Interviewer: What surface does this antibody Fv cover?

Designer: A mostly helical patch, with adjoining loops, on YtcD, a putative HTH-type transcriptional regulator from Streptomyces. Every structure and binding outcome here is computed, not measured.

Interviewer: The target sequence is: MAHRRHDPNVCGVTAAIAVIEGKWKTTLLWLLESGPHRPAELRRKAPGLTEKVLTQALREMEADGLVDRRVYDVLPLKTEYALTAFGRELAEALSPLSDWGHRRLDRLAGPEAAVRTAS

The starting binder is: VH: QVQLVESGGGVVQPGRSLRLSCAASGLTFSNYAMHWVRQTPDRGLEWVAIIHGIQNVLFYADSVKGRFTISRDNYKNTLYLQMNSLRAEDTAVYFCARGSYRGLFAYSLDYWGQGTLVTVSS VL: DIQMTQSPSTLSASVGDRVTITCRASQSILSRLAWYQQKPGKAPKLLIYKASNLQTGVPSRFSGSGSGTEFTLTISGLQPDDFVTYYCLQYLGASTFGQGTKVEIK

Predicted structure:
């Protein structure tokens, strides 16, 4: 059967999460926000990202409409990946969620954790 | 109390190398993005490089790409900047600074070291 | 790299004045812009992040606005401690500081 992202009854938040699942897709969205990248450039900026993992992630992101693969008619052949307009919308939508996440982490690290030894 | 202490600055000739270190304490170092920023009286602040937390994603300023390498040793709580092929325009006070906690969308440099001076002159 | 043009380079004002400082990006940086204050001999201090969000502990006389390519820091009712240097920082990918604005007593 098809992956969960094909479920017609999933809510919008669940649908959005499905396209960014995995270790590297949010990182790739963020890297591509600054402009198009060749695969080698992405790997240099993310040293833990293997060629196999990168290729699969970019393929899935392309299938989800988040990135375009661009092939230039030059020698040697140049291939770049860039965010689509839809991919840029998703990257921007993640910013408030990231802000909320930072505030949550601040609350977990707050003074209560430091003070318990006094009681 | 977060503390960041830079070291490794000095006077070197153009074309030579230096490695800067930044010792960090008072934080869970591996969870934070870390930056190098440099400053001169006439050019002000210039951002140099970032290494992001868990995934070690890297960015460099165009002025240093191919010459400088940012890295970290999370076991030693130490940030590094390897500076190769140094030029006169690399003369500056170099600061390390703490960035965002685990986030991909870094926006804050909330704790800074006191800086280490690098002078590149013939 | 994305270029940041900050203006003015120097700004003369009096205590109590309202002043504005502008940064222009060479391409859209969405709202990925921060403002820093730097006192002589000190590390920069974050004032504003995400173009308009006030950092905790920063007085409300500081405000930021803008998106895309043009951004403004406004200081309403300048205090004596505000006569220092201000920088913008874009953080879409590789970051870039503006050239700085020194705010001086008229």

How are residues named?

Designer: Numbering is sequential along each chain. Binder residues carry VH or VL; all others are the target's. Each trial builds on the best design so far, the reference.

Interviewer: VH Tyr101 rests on Leu105, and VH Gly103 has no steady contact. What verdict would you give VH Y101M with G103N?

Designer: Neutral; predicted binding is about flat, so the reference stays. VH Met101 touches His102, Leu105 and Asp106, its backbone hydrogen-bonding to His102, while VH Asn103 grazes Trp30, Ser98 and His102. The extra contacts bring no evident gain.

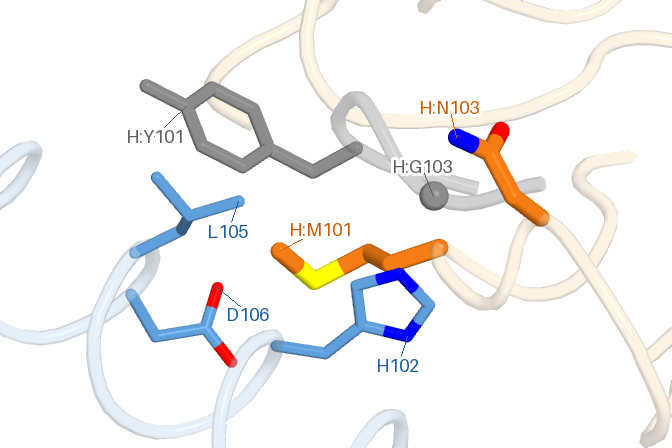
VH Y101M and G103N near His102, Leu105 and Asp106, with old side chains gray, new ones orange and target residues blue. Here and below, any dashes link polar atoms that lie close in one sampled model; the description keeps to bonds found in a majority of the models.

Interviewer: VH Gln55 hydrogen-bonds to Thr27 and the Lys23 backbone and touches Trp24. VH Leu58 pairs backbones with Lys45 and touches Pro47. Is VH Q55N with L58E harmful or helpful?

Designer: Harmful in the prediction, which gives no reliable pose. A shorter amide or a charge beside nonpolar Pro47 could be responsible.

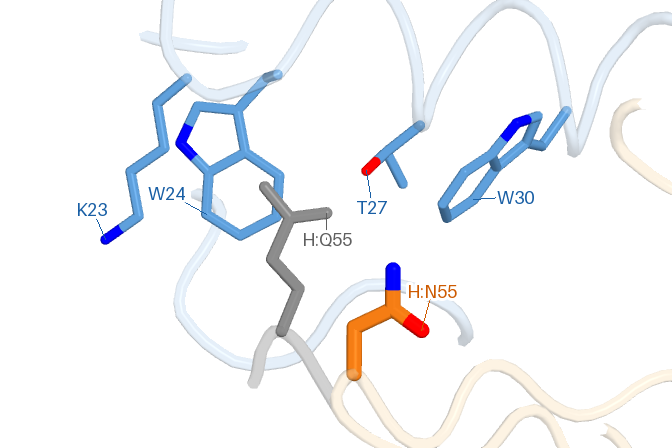
VH Q55N near Lys23, Trp24, Thr27 and Trp30.

Interviewer: VL Arg32 forms a salt bridge with Glu33. What consequence does VL R32S have?

Designer: Predicted binding becomes weaker, and the pose is uncertain. Serine is short and uncharged, so losing the bridge is the likely cause.

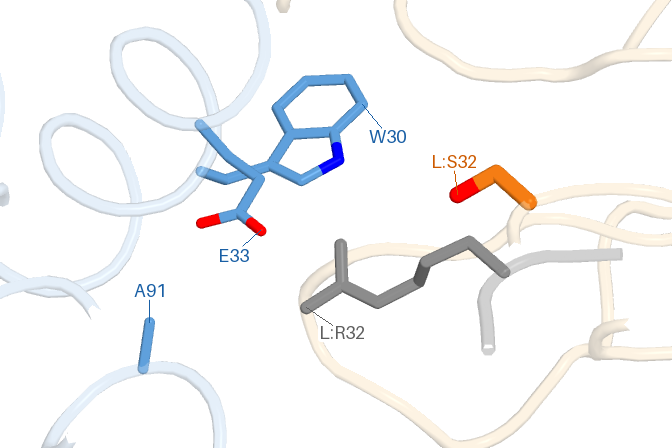
VL R32S near Trp30, Glu33 and Ala91.

Interviewer: VH Val57 sits against Trp30 and Leu31, while VH Gly103 lacks a steady partner. Your verdict on VH V57L with G103D?

Designer: Unfavourable; computed binding goes down, without a dependable pose. Leucine may crowd the helix, or aspartate may be repelled by Asp99.

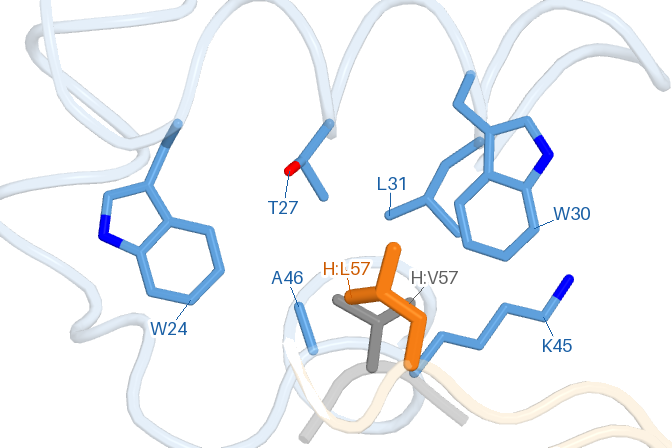
VH V57L near Trp30, Leu31 and Lys45.

Interviewer: VL Leu92 touches Glu33 and Ser34. Does VL L92N, with VH G103W at that same glycine, help or harm?

Designer: It is predicted to harm, and no clear pose emerges. Asparagine may give up nonpolar packing, or tryptophan may be too bulky.

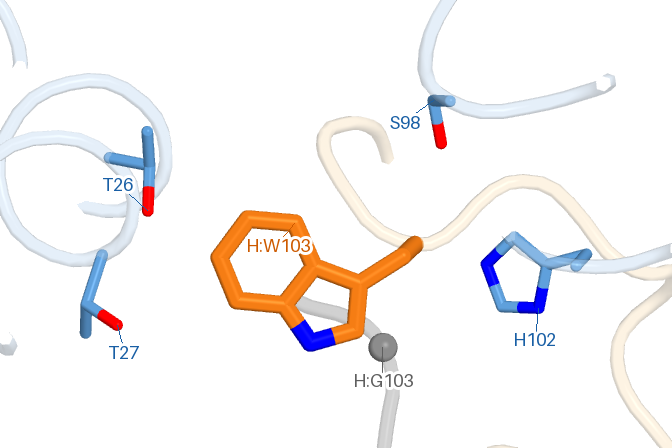
VH G103W near Thr26, Thr27, Ser98 and His102.

Interviewer: What follows from VH Q55F alone, replacing the glutamine that meets Lys23, Trp24 and Thr27?

Designer: Modelled binding weakens, and the binder cannot be placed confidently. A phenyl ring cannot make the amide's hydrogen bonds, which probably explains it.

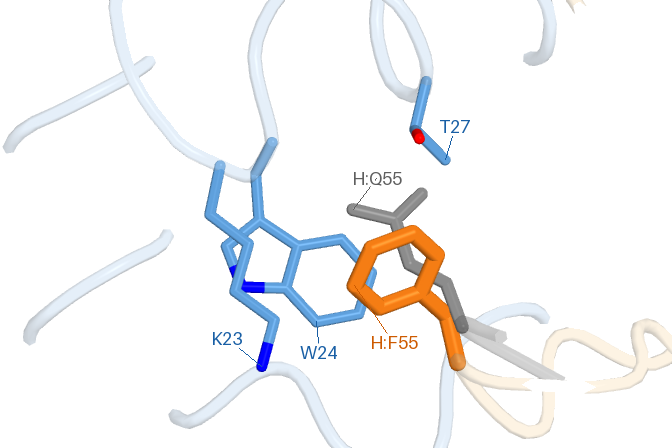
VH Q55F laid onto the earlier pose, near Lys23, Trp24 and Thr27.

Interviewer: VH Leu58 lies along Lys45 and Pro47, and VH Tyr101 against Leu105. How do you judge VH L58E with Y101V?

Designer: Unfavourable; predicted binding falls, leaving no trustworthy pose. Both trials containing this glutamate suffer, which casts suspicion on it, though valine may also fall short of Leu105.

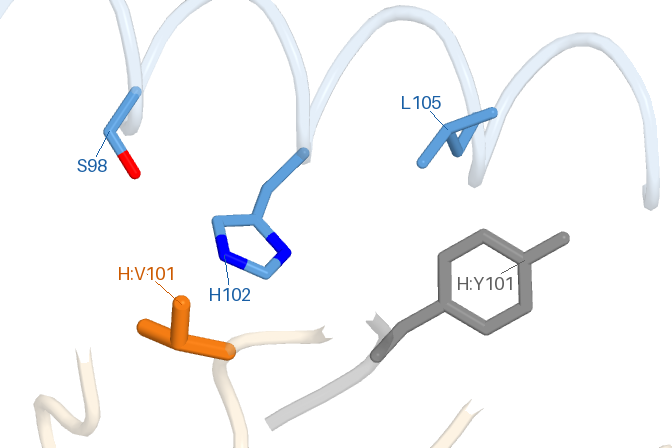
VH Y101V laid onto the earlier pose, near Ser98, His102 and Leu105.

Interviewer: VH Asn31 has no steady contact, and VH Tyr107 only brushes Asp99. Is VH N31Y with Y107N harmful or helpful?

Designer: Helpful, by prediction, and this becomes the reference. VH Tyr31 reaches Leu105, while VH Asn107 holds no contact. The pose shifts: the VH Gly103 backbone gains a hydrogen bond to Asp99, and VH Leu104 loses its packing against Thr26 and Trp30. A ring covering Leu105 plausibly helps, but neither substitution is tested alone.

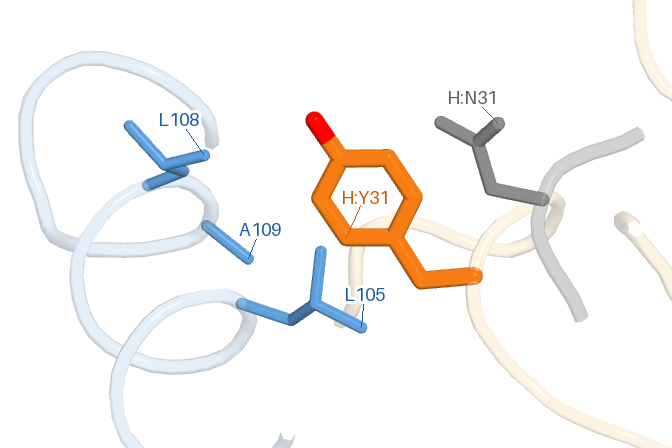
VH N31Y near Leu105, Leu108 and Ala109.

Interviewer: Now VH Tyr32 hydrogen-bonds to Asp106, and VH Leu104 skims Trp30, Glu33, Ala91 and Ser95. What does VH Y32M with L104I do?

Designer: Predicted binding is essentially unchanged, so the reference stays. VH Ile104 settles against Thr26 and Leu94, but the Asp106 bond goes, as does one from the VH Tyr101 backbone to His102. Gains and losses may cancel.

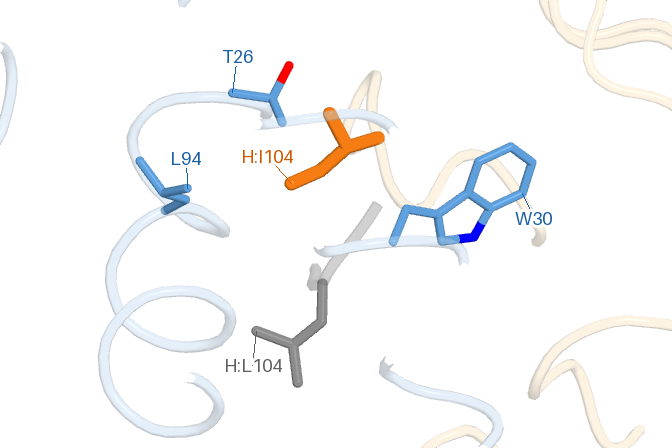
VH L104I near Thr26, Trp30 and Leu94, with the old binder laid onto the new pose.

Interviewer: The VH Gly103 backbone bonds to Ser98 and Asp99, and VH Leu58 still meets Lys45 and Pro47. Your verdict on VH L58Y with G103Q?

Designer: Strongly unfavourable; computed binding drops sharply, with no settled pose. Glutamine might disturb the loop's close approach in this shifted arrangement, or tyrosine might fit poorly beside Pro47.

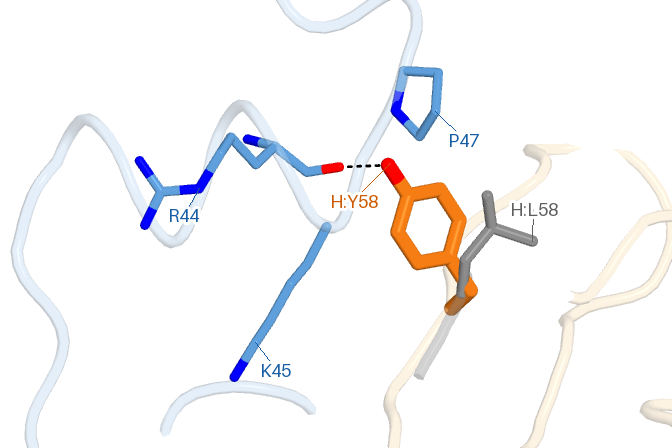
VH L58Y near Arg44, Lys45 and Pro47.

Interviewer: VH His52 leans on Trp30, and VL Leu92 on Glu33 and Ser34. Is VH H52Y with VL L92V harmful or helpful?

Designer: Harmful in the model, with the pose unresolved. The larger ring may crowd Trp30, or valine may lack leucine's reach.

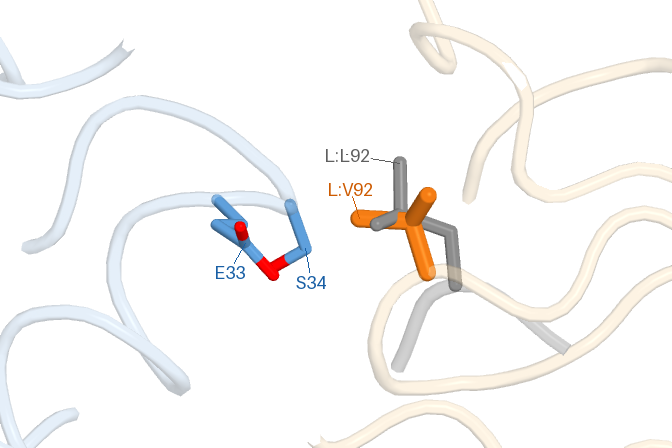
VL L92V near Glu33 and Ser34.

Interviewer: VH Asn56 grazes Lys45 and Pro47, the partners of VH Leu58. What consequence does VH N56L with L58W have?

Designer: Binding is expected to weaken. No reliable pose explains why, though every trial replacing VH Leu58 has suffered, always alongside another substitution.

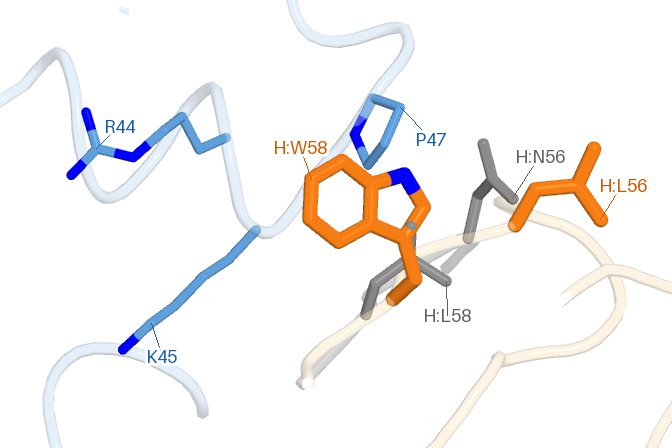
VH N56L and L58W laid onto the earlier pose, near Arg44, Lys45 and Pro47.

Interviewer: What verdict would you give VH H52T, replacing the histidine against Trp30?

Designer: Favourable; predicted binding goes up, making this the reference. VH Thr52 still touches Trp30, although hydrogen bonds from VH Tyr101 to His102 and VL Lys50 to Ser95 disappear. A compact side chain probably accommodates the large indole ring better.

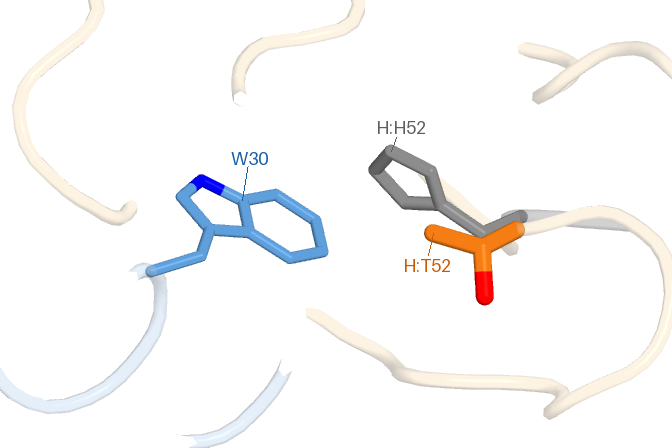
VH H52T beside Trp30.

Interviewer: VH Val57 now touches Trp30 and Ala46; VH Ser100 has no steady partner. Does VH V57I with S100R help or harm?

Designer: It harms the predicted complex. VH Ile57 adds Thr27, while VH Arg100 finds no partner. Some contacts appear elsewhere, but VH Tyr31 loses Leu105, VH Gly103 loses Asp99 and VH Phe105 loses Trp30. Added bulk may nudge the binder out of register.

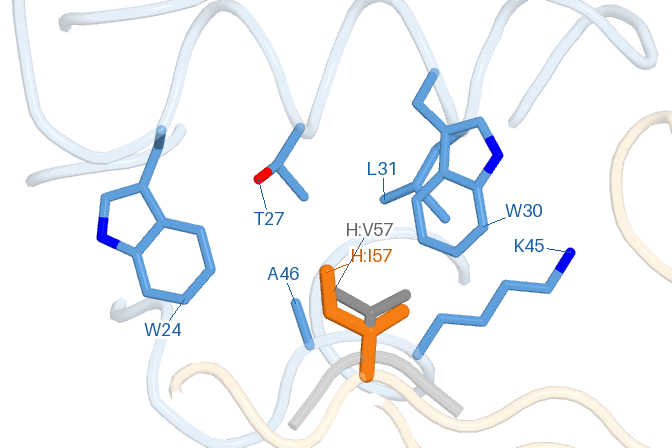
VH V57I near Thr27, Trp30 and Ala46.

Interviewer: VH Tyr32 bonds to Asp106, and VH Ala106 makes no lasting contact. What follows from VH Y32T with A106P?

Designer: Modelled binding becomes stronger, and both enter the reference. VH Thr32 gives up the bond, but VH Pro106 meets Trp30 and VH Leu104 gains Leu29. Proline may add nonpolar surface and stiffen the loop, though the credit belongs to the pair.

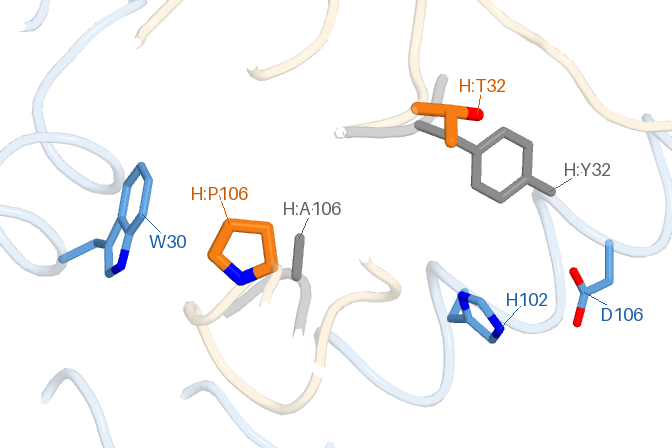
VH Y32T and A106P near Trp30, His102 and Asp106.

Interviewer: VH Pro106 touches Trp30, and VL Lys50 now forms a salt bridge with Glu92. How do you judge VH P106D with VL K50N?

Designer: Unfavourable; predicted binding goes down. Neither new residue holds a contact, and nearby packing rearranges. Losing the proline ring could matter, as could making the binder more negative against an acidic surface.

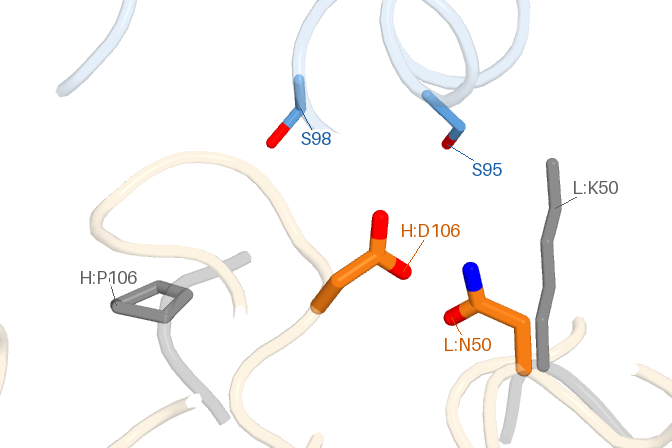
VH P106D and VL K50N near Ser95 and Ser98, with the old binder laid onto the new pose.

Interviewer: VH Gln55 still meets Lys23, Trp24 and Thr27, while VH Val57 touches Trp30, Leu31 and Lys45. Is VH Q55N with V57I harmful or helpful?

Designer: Very harmful, by prediction. VH Asn55 keeps the same contacts, VH Ile57 trades Leu31 and Lys45 for Thr27 and Ala46, and VH Ile50 loses Trp30. A shorter amide beside a bulkier neighbour may strain the fit, but the contacts hardly explain so large a loss.

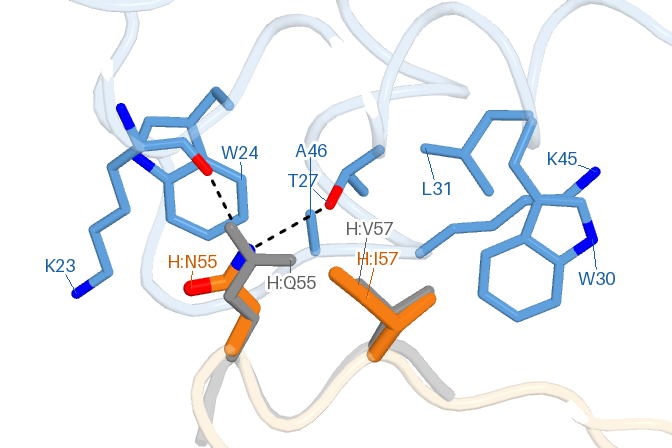
VH Q55N and V57I near Lys23, Trp24, Thr27, Trp30 and Ala46.

Interviewer: Which design comes out best overall?

Designer: The one carrying VH N31Y, Y32T, H52T, A106P and Y107N. Its predicted binding is far better than the start's, with moderate confidence in the interface.

Its sequence is: VH: QVQLVESGGGVVQPGRSLRLSCAASGLTFSYTAMHWVRQTPDRGLEWVAIITGIQNVLFYADSVKGRFTISRDNYKNTLYLQMNSLRAEDTAVYFCARGSYRGLFPNSLDYWGQGTLVTVSS VL: DIQMTQSPSTLSASVGDRVTITCRASQSILSRLAWYQQKPGKAPKLLIYKASNLQTGVPSRFSGSGSGTEFTLTISGLQPDDFVTYYCLQYLGASTFGQGTKVEIK

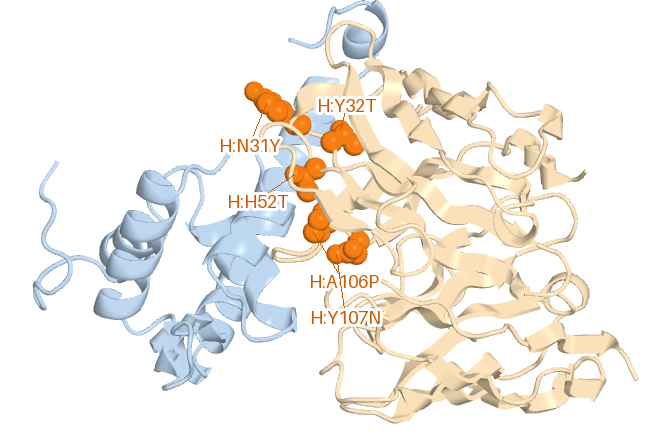
The whole final complex, with the target pale blue, the binder pale orange and side chains that differ from the start as orange spheres.

Interviewer: What does this target want from a binder?

Designer: The predictions favour a snug, largely nonpolar cradle for Trp30: compact VH Thr52, Val57 and Pro106, alongside VH Ile50, Phe59 and Phe105. Around it, they favour the long amide of VH Gln55 for Lys23 and Thr27, and the ring of VH Tyr31 on Leu105. Leucine suits VH 58 beside Lys45, VH 104 among Thr26, Leu29, Ala91 and Leu94, and VL 92 against Glu33 and Ser34. Positive VL Arg32 and VL Lys50 answer the acidic patch of Glu33 and Glu92.

They disfavour serine at VL 32 and phenylalanine at VH 55. Paired substitutions also argue, less directly, against enlarging VH 52 or 57, shortening VH 55, and replacing VH Leu58 or VL Leu92. Glycine looks safest at VH 103, although asparagine is tolerated in one pairing.